Biochemist: The target is a bacterial GNAT family N-acetyltransferase, possibly just one domain of it: MKQYRIDELRPKDHEEIKAYFEERFGSSQMEGVYWIPLDPDLLDEVQAAHAECQPFYFAVVLQPTTISFEFLIRTRNRVRCDCIRYANDAQRDSIIHFADSIFETLKILT

The starting design is an 85-residue minibinder: MIDEILEMLKNKENADKIVEILKKKGDDVESVPILEIIIDKAHDRFEDGEISKEEYSSYMSMYEKVLSKFPDDTKDEVLEVARSQ

Predicted starting complex, target first:
Amino acid sequence: MKQYRIDELRPKDHEEIKAYFEERFGSSQMEGVYWIPLDPDLLDEVQAAHAECQPFYFAVVLQPTTISFEFLIRTRNRVRCDCIRYANDAQRDSIIHFADSIFETLKILT
Amino acid sequence: MIDEILEMLKNKENADKIVEILKKKGDDVESVPILEIIIDKAHDRFEDGEISKEEYSSYMSMYEKVLSKFPDDTKDEVLEVARSQ
């Protein structure tokens, strides 16, 4: 499973999500893409051993009617590394909880 | 902005301009993951039935062309991740 995706966002939902992410995570390199730090306690053994690659992130992609929480865990210090990999079960559950917590806070119907 | 880059990917003449747009905001390390995200959204549209297999193949051809303009060490990692999806 490559992403946790919610379709059919209402315009109000999109606006509130955008404001939430820009306030807390700043602007991204490209509008609609936000890099979210992965909790360091959740790093796998490879990621934890790769101090030069830390910190690790996942992407949130916001489009006019969709939001996607990407499960590919990345570093922003290397393009190529064994530590760049899809979230394990614990990391995936954490990303889904992060998403659901935001939807609850913003009263977004899922 | 994703939609704008996707529209540009339809025309082979835009390859260099896309590279300029991606690099203007960051270095190769951030630009290549952004390109991967953009092409992954084209894949979503293909799976959702919004574009044909032929249109998706055209996007993939342009993705390869744009990616070839970045250093070789970044190119192999991005292609491997895209294939694993």
């Amino acid at each position: 499973m490559k992403q946790y995706r919610i379709d059919e966002l209402r315009p109000k939902d999109h606006e509130e999500i955008k404001a939430y992410f820009e306030e807390r995570f700043g602007s991204s390199q490209m509008e609609g893409v936000y890099w979210i730090p992965l909790d360091p306690d959740l790093l796998d053994e490879v990621q934890a051993a790769h101090a030069e690659c830390q910190p690790f992130y996942f992407a949130v992609v916001l489009q006019p009617t969709t939001i996607s929480f990407e499960f590919l865990i990345r570093t922003r210090n290397r393009v190529r590394c064994d530590c760049i990999r899809y979230a394990n079960d614990a990391q995936r559950d954490s990303i889904i909880h992060f998403a659901d917590s935001i939807f609850e806070t913003l009263k977004i119907l899922t | 902005m994703i939609d704008e880059i996707l529209e540009m990917l339809k025309n082979k003449e835009n390859a260099d301009k896309i590279v300029e747009i991606l690099k203007k905001k960051g270095d190769d390390v951030e630009s290549v993951p952004i390109l991967e995200i953009i092409i992954d959204k084209a894949h979503d549209r293909f799976e959702d039935g919004e574009i044909s297999k032929e249109e998706y193949s055209s996007y993939m051809s342009m993705y390869e062309k744009v990616l070839s303009k970045f250093p070789d060490d970044t190119k192999d990692e991005v292609l491997e991740v895209a294939r694993s999806q």

How does it sit?

Structural biologist: Mainly with its third helix against the target's strands and loops. At one end, binder Val29 and Val32 meet the target loop from Arg76 to Val79. In the middle, binder Pro33 and Ile37 cover target Trp35, while binder Met1, Ile34 and Ile38 gather around target Met30. Farther along, binder Asp40, Lys41, Asp44 and Asp48 form salt bridges. All structures and binding effects here come from computer prediction, not from experiment.

Biochemist: What happens with V29D+P33E, both in helix 3?

Structural biologist: Predicted affinity decreases sharply, and the binder has no reliable placement. In the parent, Val29 lies along target Arg76 to Val79, and Pro33 rests against target Trp35 and Arg74. Burying charges at these nonpolar contacts may be costly despite the nearby arginines, but neither edit can be blamed individually.

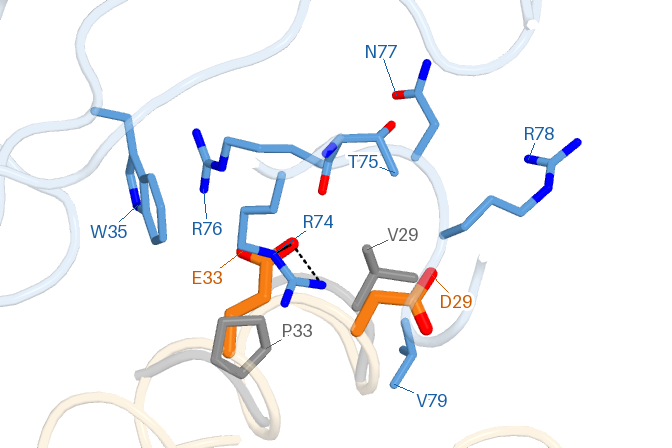
V29D+P33E beside target Trp35 and Arg74 to Val79, with old side chains gray, new ones orange and target residues blue. Each close-up shows one of several predicted models, with close polar atoms joined by dashes; the text counts only contacts that most of the models share.

Biochemist: And M1L, at the binder's N-terminus?

Structural biologist: It is predicted to bind worse. Leucine still touches target Met30, as methionine does. Elsewhere, binder Ile37 loses target Val33, though other contacts form, including a salt bridge to target Arg80. Flexible methionine may fit better than branched leucine, but the contacts give no clear cause.

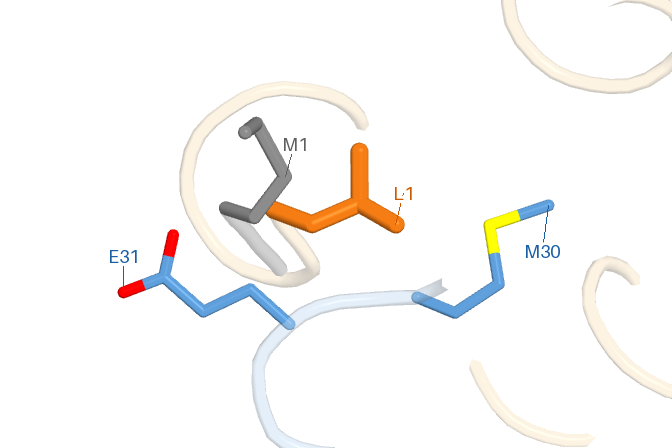
M1L with target Met30 and Glu31.

Biochemist: What about D3N+K53E, in helices 1 and 4?

Structural biologist: The calculation favors this design, and it becomes the parent. Binder residue 3 only grazes target Gln63 and Pro64 before and after, and residue 53 has no consistent partner either way. The contacts don't explain the gain or show which edit matters.

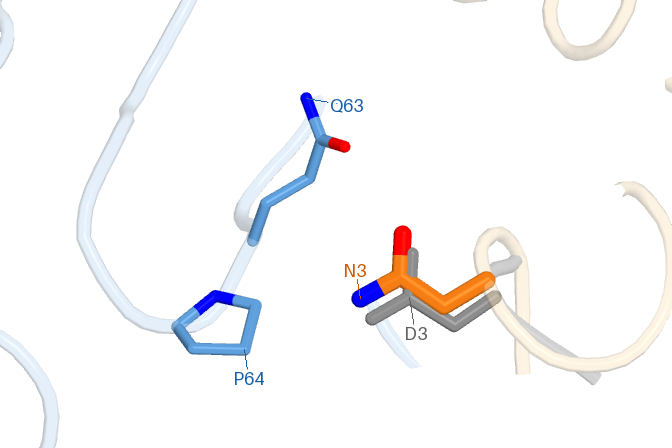
D3N with target Gln63 and Pro64.

Biochemist: Back in helix 3, how does E36Q fare?

Structural biologist: Predicted affinity decreases. In this parent Glu36 only brushes target Arg74, and glutamine hydrogen-bonds to it. However, binder Asp40 loses its salt bridge to target Lys2, and binder Ile34 loses target Val33. Near such a basic surface, negative charge may be worth more than a neutral hydrogen bond.

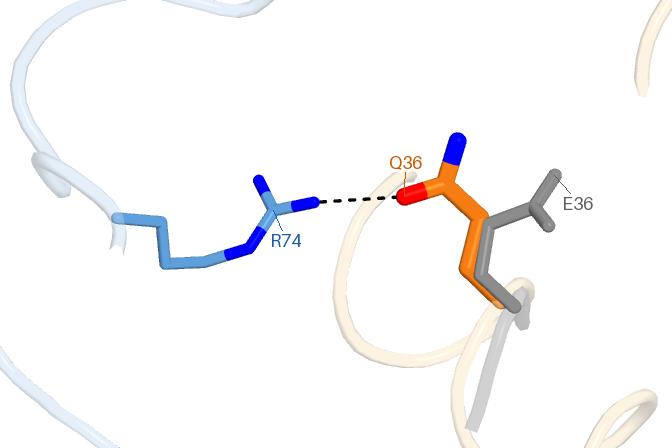
E36Q with target Arg74.

Biochemist: What does D28F+I37T do in that helix?

Structural biologist: It is strongly disfavored by the calculation. The parent's Ile37 touches target Val33, Trp35 and Val61, whereas the smaller, polar threonine hardly reaches target Val61 and Gln63. Phe28 finds no lasting partner where aspartate skims target Val79. The binder also moves, taking its Val29 off target Asn77 and Arg78. Lost hydrophobic contact could contribute, but the edits aren't separated.

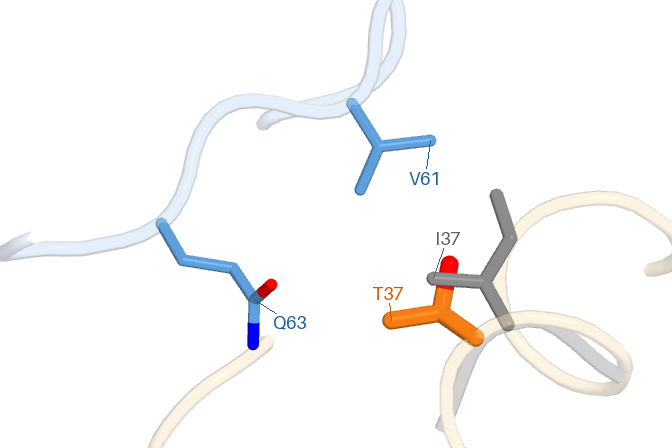
I37T with target Val61 and Gln63, the old binder superimposed on the new pose.

Biochemist: And D28L+K41E?

Structural biologist: This design is predicted to bind much worse. The parent's Lys41 hydrogen-bonds to target Gln3 and Ser68, lies against Val61 and pairs with Glu70. Glutamate trades all that for a salt bridge to target Arg5, which binder Asp48 loses. Leu28 does gain contact with target Val79. Reversing the charge near target Glu70 is the likelier culprit, though that isn't isolated.

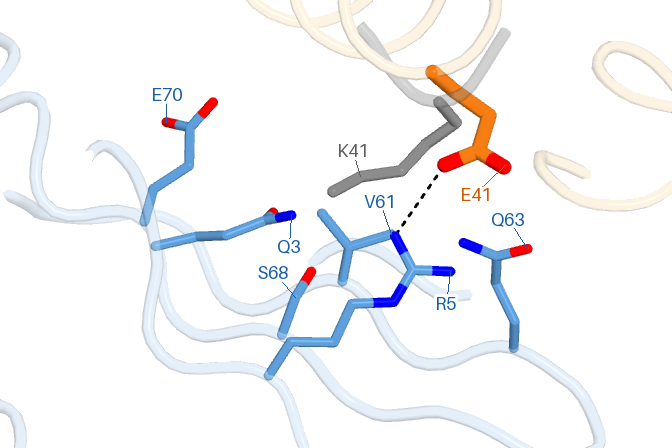
K41E with target Gln3, Arg5, Val61, Ser68 and Glu70.

Biochemist: How about D40P+Q85S, in helix 3 and at the C-terminus?

Structural biologist: Predicted affinity decreases greatly, with no dependable binding position. The parent's Asp40 pairs with target Lys2, albeit close to the like charge of target Glu70, while its Gln85 has no stable contact. A mid-helix proline removes the charge and a backbone hydrogen bond, so I suspect D40P without being able to rule out Q85S.

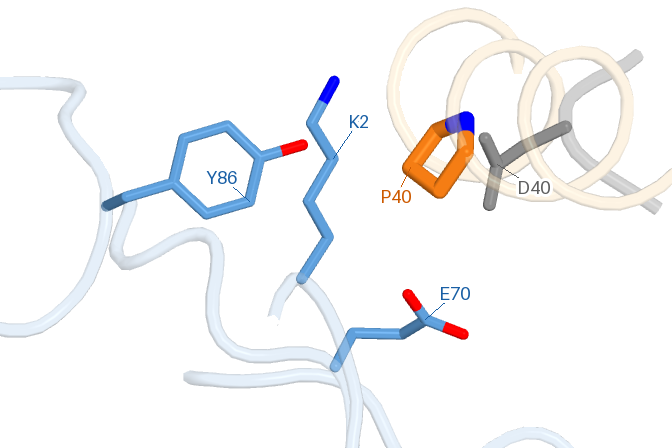
D40P with target Lys2, Glu70 and Tyr86.

Biochemist: One turn along, what comes of D44Y?

Structural biologist: The calculation disfavors it heavily. Binder Asp44 forms salt bridges with target Lys2 and Arg5 and a hydrogen bond with Gln3. Tyrosine merely leans on Lys2 and Gln3. The binder is displaced, and its Lys41 also loses the bond to target Gln3. A ring seems a poor substitute for that carboxylate.

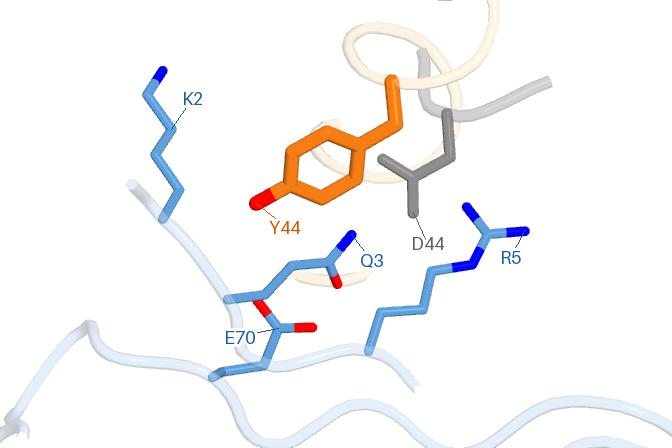
D44Y with target Lys2, Gln3, Arg5 and Glu70.

Biochemist: And D44L, with a smaller side chain than tyrosine?

Structural biologist: It too is predicted to bind far worse, and no trustworthy complex emerges. Leucine cannot make aspartate's polar bonds to target Lys2, Gln3 and Arg5, which suggests the trouble goes beyond tyrosine's bulk.

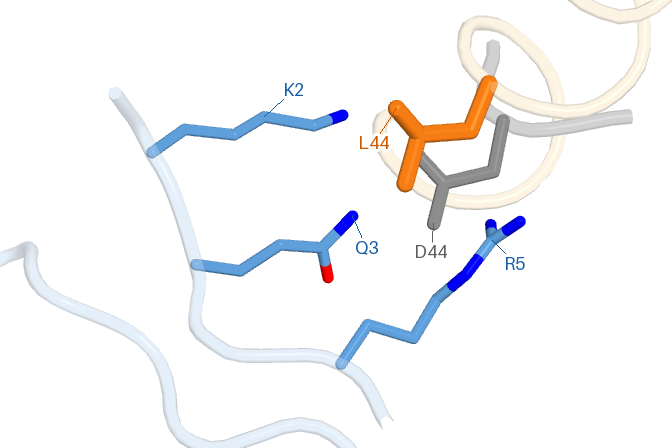
D44L with target Lys2, Gln3 and Arg5, the variant superimposed on the earlier design's pose.

Biochemist: What is the result of I34Y+T74L, in helices 3 and 5?

Structural biologist: Predicted affinity is essentially unchanged, so the parent stays. Tyr34 keeps isoleucine's contacts with target Met30, Val33 and Trp35 and adds a hydrogen bond to Trp35. Leu74 touches target Val79, as threonine does. There seems to be room for both, unless their effects cancel.

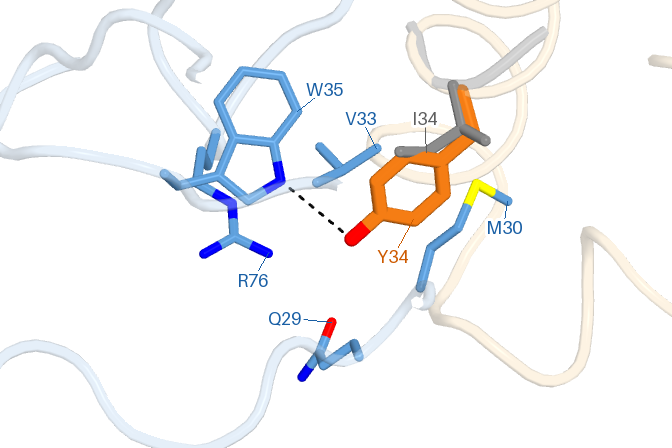
I34Y with target Gln29, Met30, Val33, Trp35 and Arg76.

Biochemist: What about E30A, early in helix 3?

Structural biologist: The calculation disfavors it. The parent's Glu30 lies against target Gln29 and Trp35, hydrogen-bonds to Trp35 and pairs with Arg76. Alanine is left with only faint contact to Gln29 and Arg76, presumably because it lacks both reach and charge.

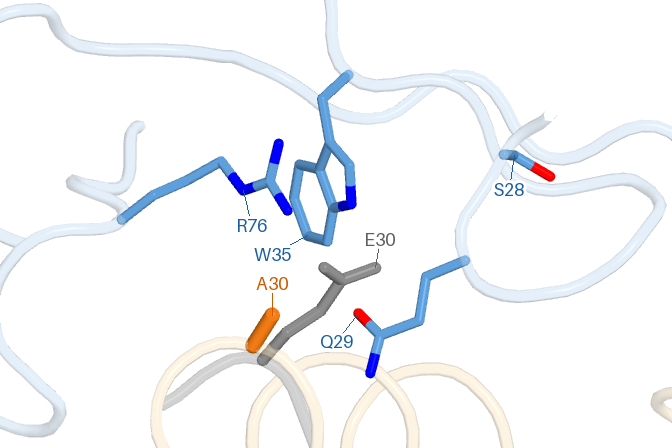
E30A with target Gln29, Trp35 and Arg76.

Biochemist: And E30D+D48N, at opposite ends of that helix?

Structural biologist: Predicted affinity decreases a great deal. Asp30 keeps the salt bridge to target Arg76 and hydrogen-bonds to target Gln29, but the shorter side chain loses Trp35. Asn48 gives up aspartate's salt bridge to target Arg5, and binder Asp40 parts from target Lys2. Length may matter at 30 and charge at 48, but their shares are unknown.

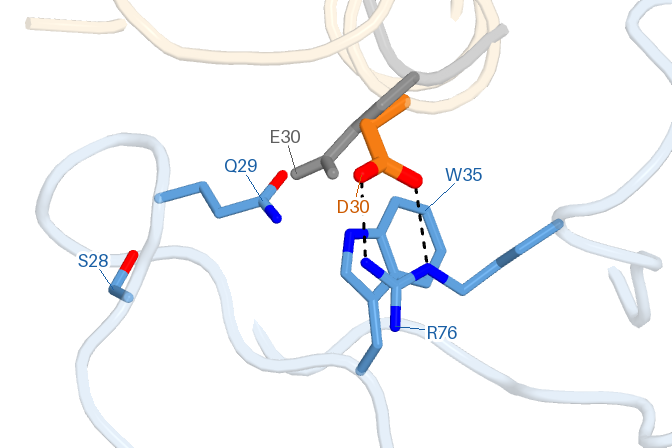
E30D with target Gln29, Trp35 and Arg76.

Biochemist: How does P33F do?

Structural biologist: It is predicted to bind much worse. Proline touches target Trp35 and Arg74, while phenylalanine keeps Trp35 and swaps Arg74 for Ala59. The binder repositions, losing contacts with target Gln29, Lys2 and Gln3. The rigid ring may not fit without disturbing the rest of the interface.

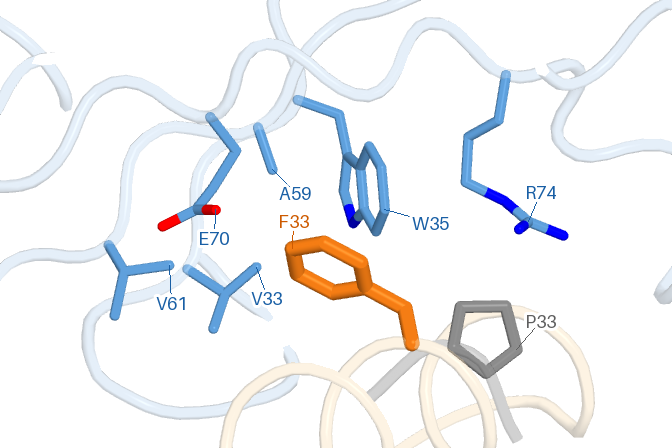
P33F with target Val33, Trp35, Ala59 and Arg74.

Biochemist: Over in helix 2, what does K25S do?

Structural biologist: The calculation shows no real preference, and the parent is kept. Lysine rests against target Gln29. Serine preserves that contact and adds hydrogen bonds involving backbone atoms, while binder Ile34 loses target Val33. The long, charged side chain appears dispensable.

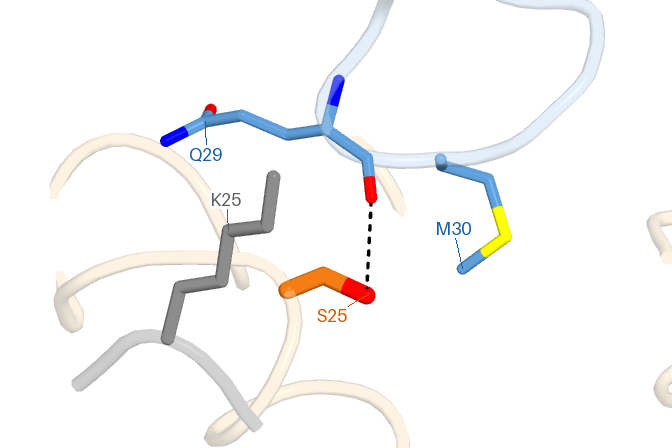
K25S with target Gln29 and Met30, the old binder superimposed on the new pose.

Biochemist: And I37K, in the middle of helix 3?

Structural biologist: Predicted affinity stays about level, and the edit isn't kept. Isoleucine's contacts with target Val33, Trp35 and Val61 vanish, and lysine has no regular partner. But the binder adopts a different pose, so this doesn't show that lysine suits the original site. It does caution against calling Ile37 indispensable.

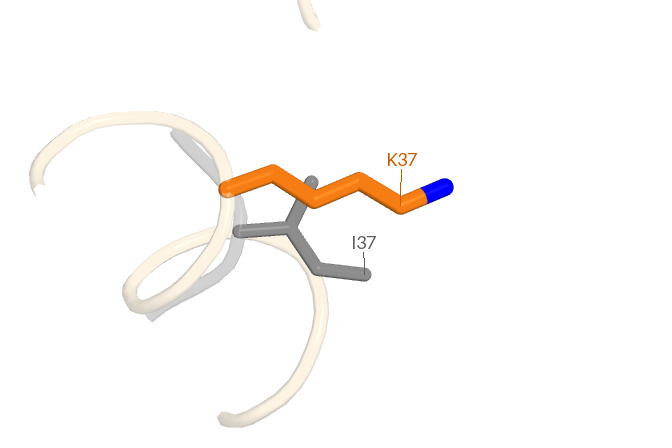
I37K, with the old binder superimposed on the new pose and no target residue near enough to draw.

Biochemist: What happens with P33Q?

Structural biologist: Predicted affinity increases, making this the new parent. In place of proline's contacts with target Trp35 and Arg74, glutamine hydrogen-bonds to the backbone of target Thr75 and Arg78. The binder settles a little differently: its Ile37 gains target Arg74, while its Val29 loses target Arg76 and its Lys41 loses target Glu70. A flexible, neutral amide probably suits this loop because it can donate hydrogen bonds, which neither phenylalanine's ring nor glutamate's carboxylate can.

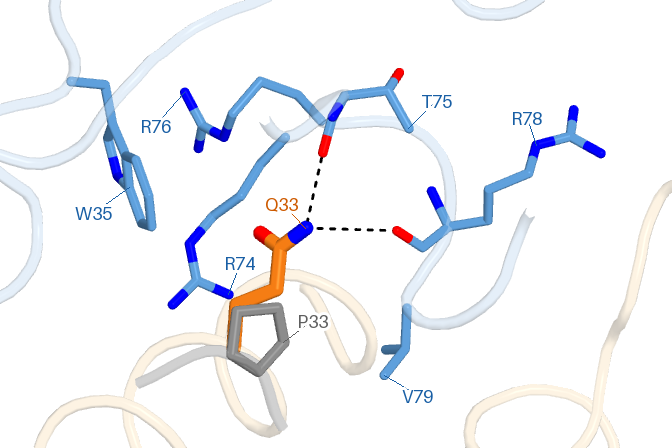
P33Q with target Trp35, Arg74, Thr75 and Arg78.

Biochemist: On that parent, how does D44N fare?

Structural biologist: It is strongly disfavored by the calculation. Asparagine nearly matches aspartate in size, yet loses the salt bridges to target Lys2 and Arg5 and scarcely touches Lys2 and Gln3. Binder Glu36 also loses target Arg80, and binder Ile37 loses target Val61 and Arg74. Together with tyrosine and leucine, this points to the negative charge itself.

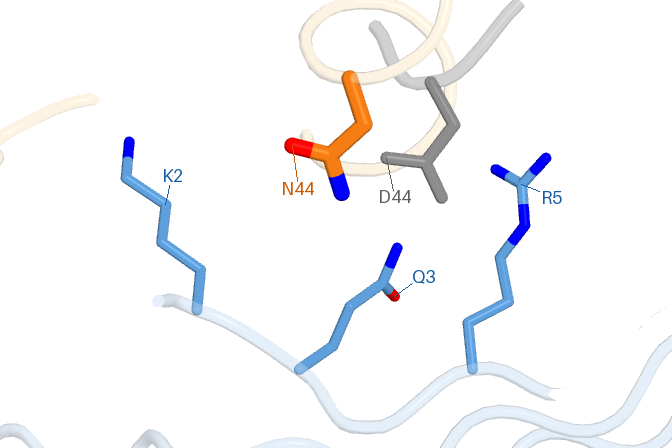
D44N with target Lys2, Gln3 and Arg5.

Biochemist: Which design comes out best overall?

Structural biologist: The one carrying D3N+P33Q+K53E. It is predicted to bind much better than the start, with a confidently modelled interface. Its sequence is: MINEILEMLKNKENADKIVEILKKKGDDVESVQILEIIIDKAHDRFEDGEISEEEYSSYMSMYEKVLSKFPDDTKDEVLEVARSQ

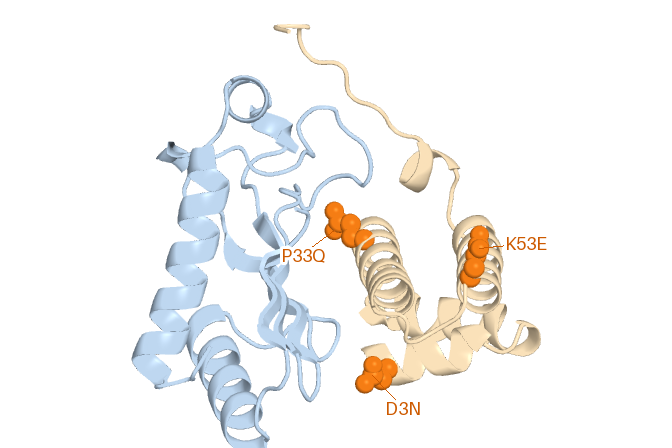
The whole final complex, with the target pale blue, the binder pale orange and the side chains that differ from the start as orange spheres.

Biochemist: So what does this target want from a binder?

Structural biologist: The predictions favor a helix with polar anchors around a hydrophobic middle. The clearest requirement is aspartate at binder position 44, facing target Lys2, Gln3 and Arg5. At 33 they favor glutamine, bonding to the backbone of the target's loop. Binder Glu30 spans target Trp35 and Arg76, binder Glu36 pairs with target Arg80, and binder Met1 is preferred over leucine beside target Met30.

Less certainly, since the evidence comes from paired edits, they favor keeping binder Val29, Asp40, Lys41 and Asp48. Binder Ile37 covers target Trp35 and Val61 in this pose, though lysine does about as well in another. Binder positions 25, 34 and 74 look tolerant of the changes tried.

Avoid removing the charge at 44 or 36, truncating Glu30 or putting a bulky ring at 33, and be wary of proline at 40, an acid at 41, or acids at both 29 and 33. An extra hydrogen bond alone doesn't ensure better predicted binding, so check what the rest of the interface gives up for it.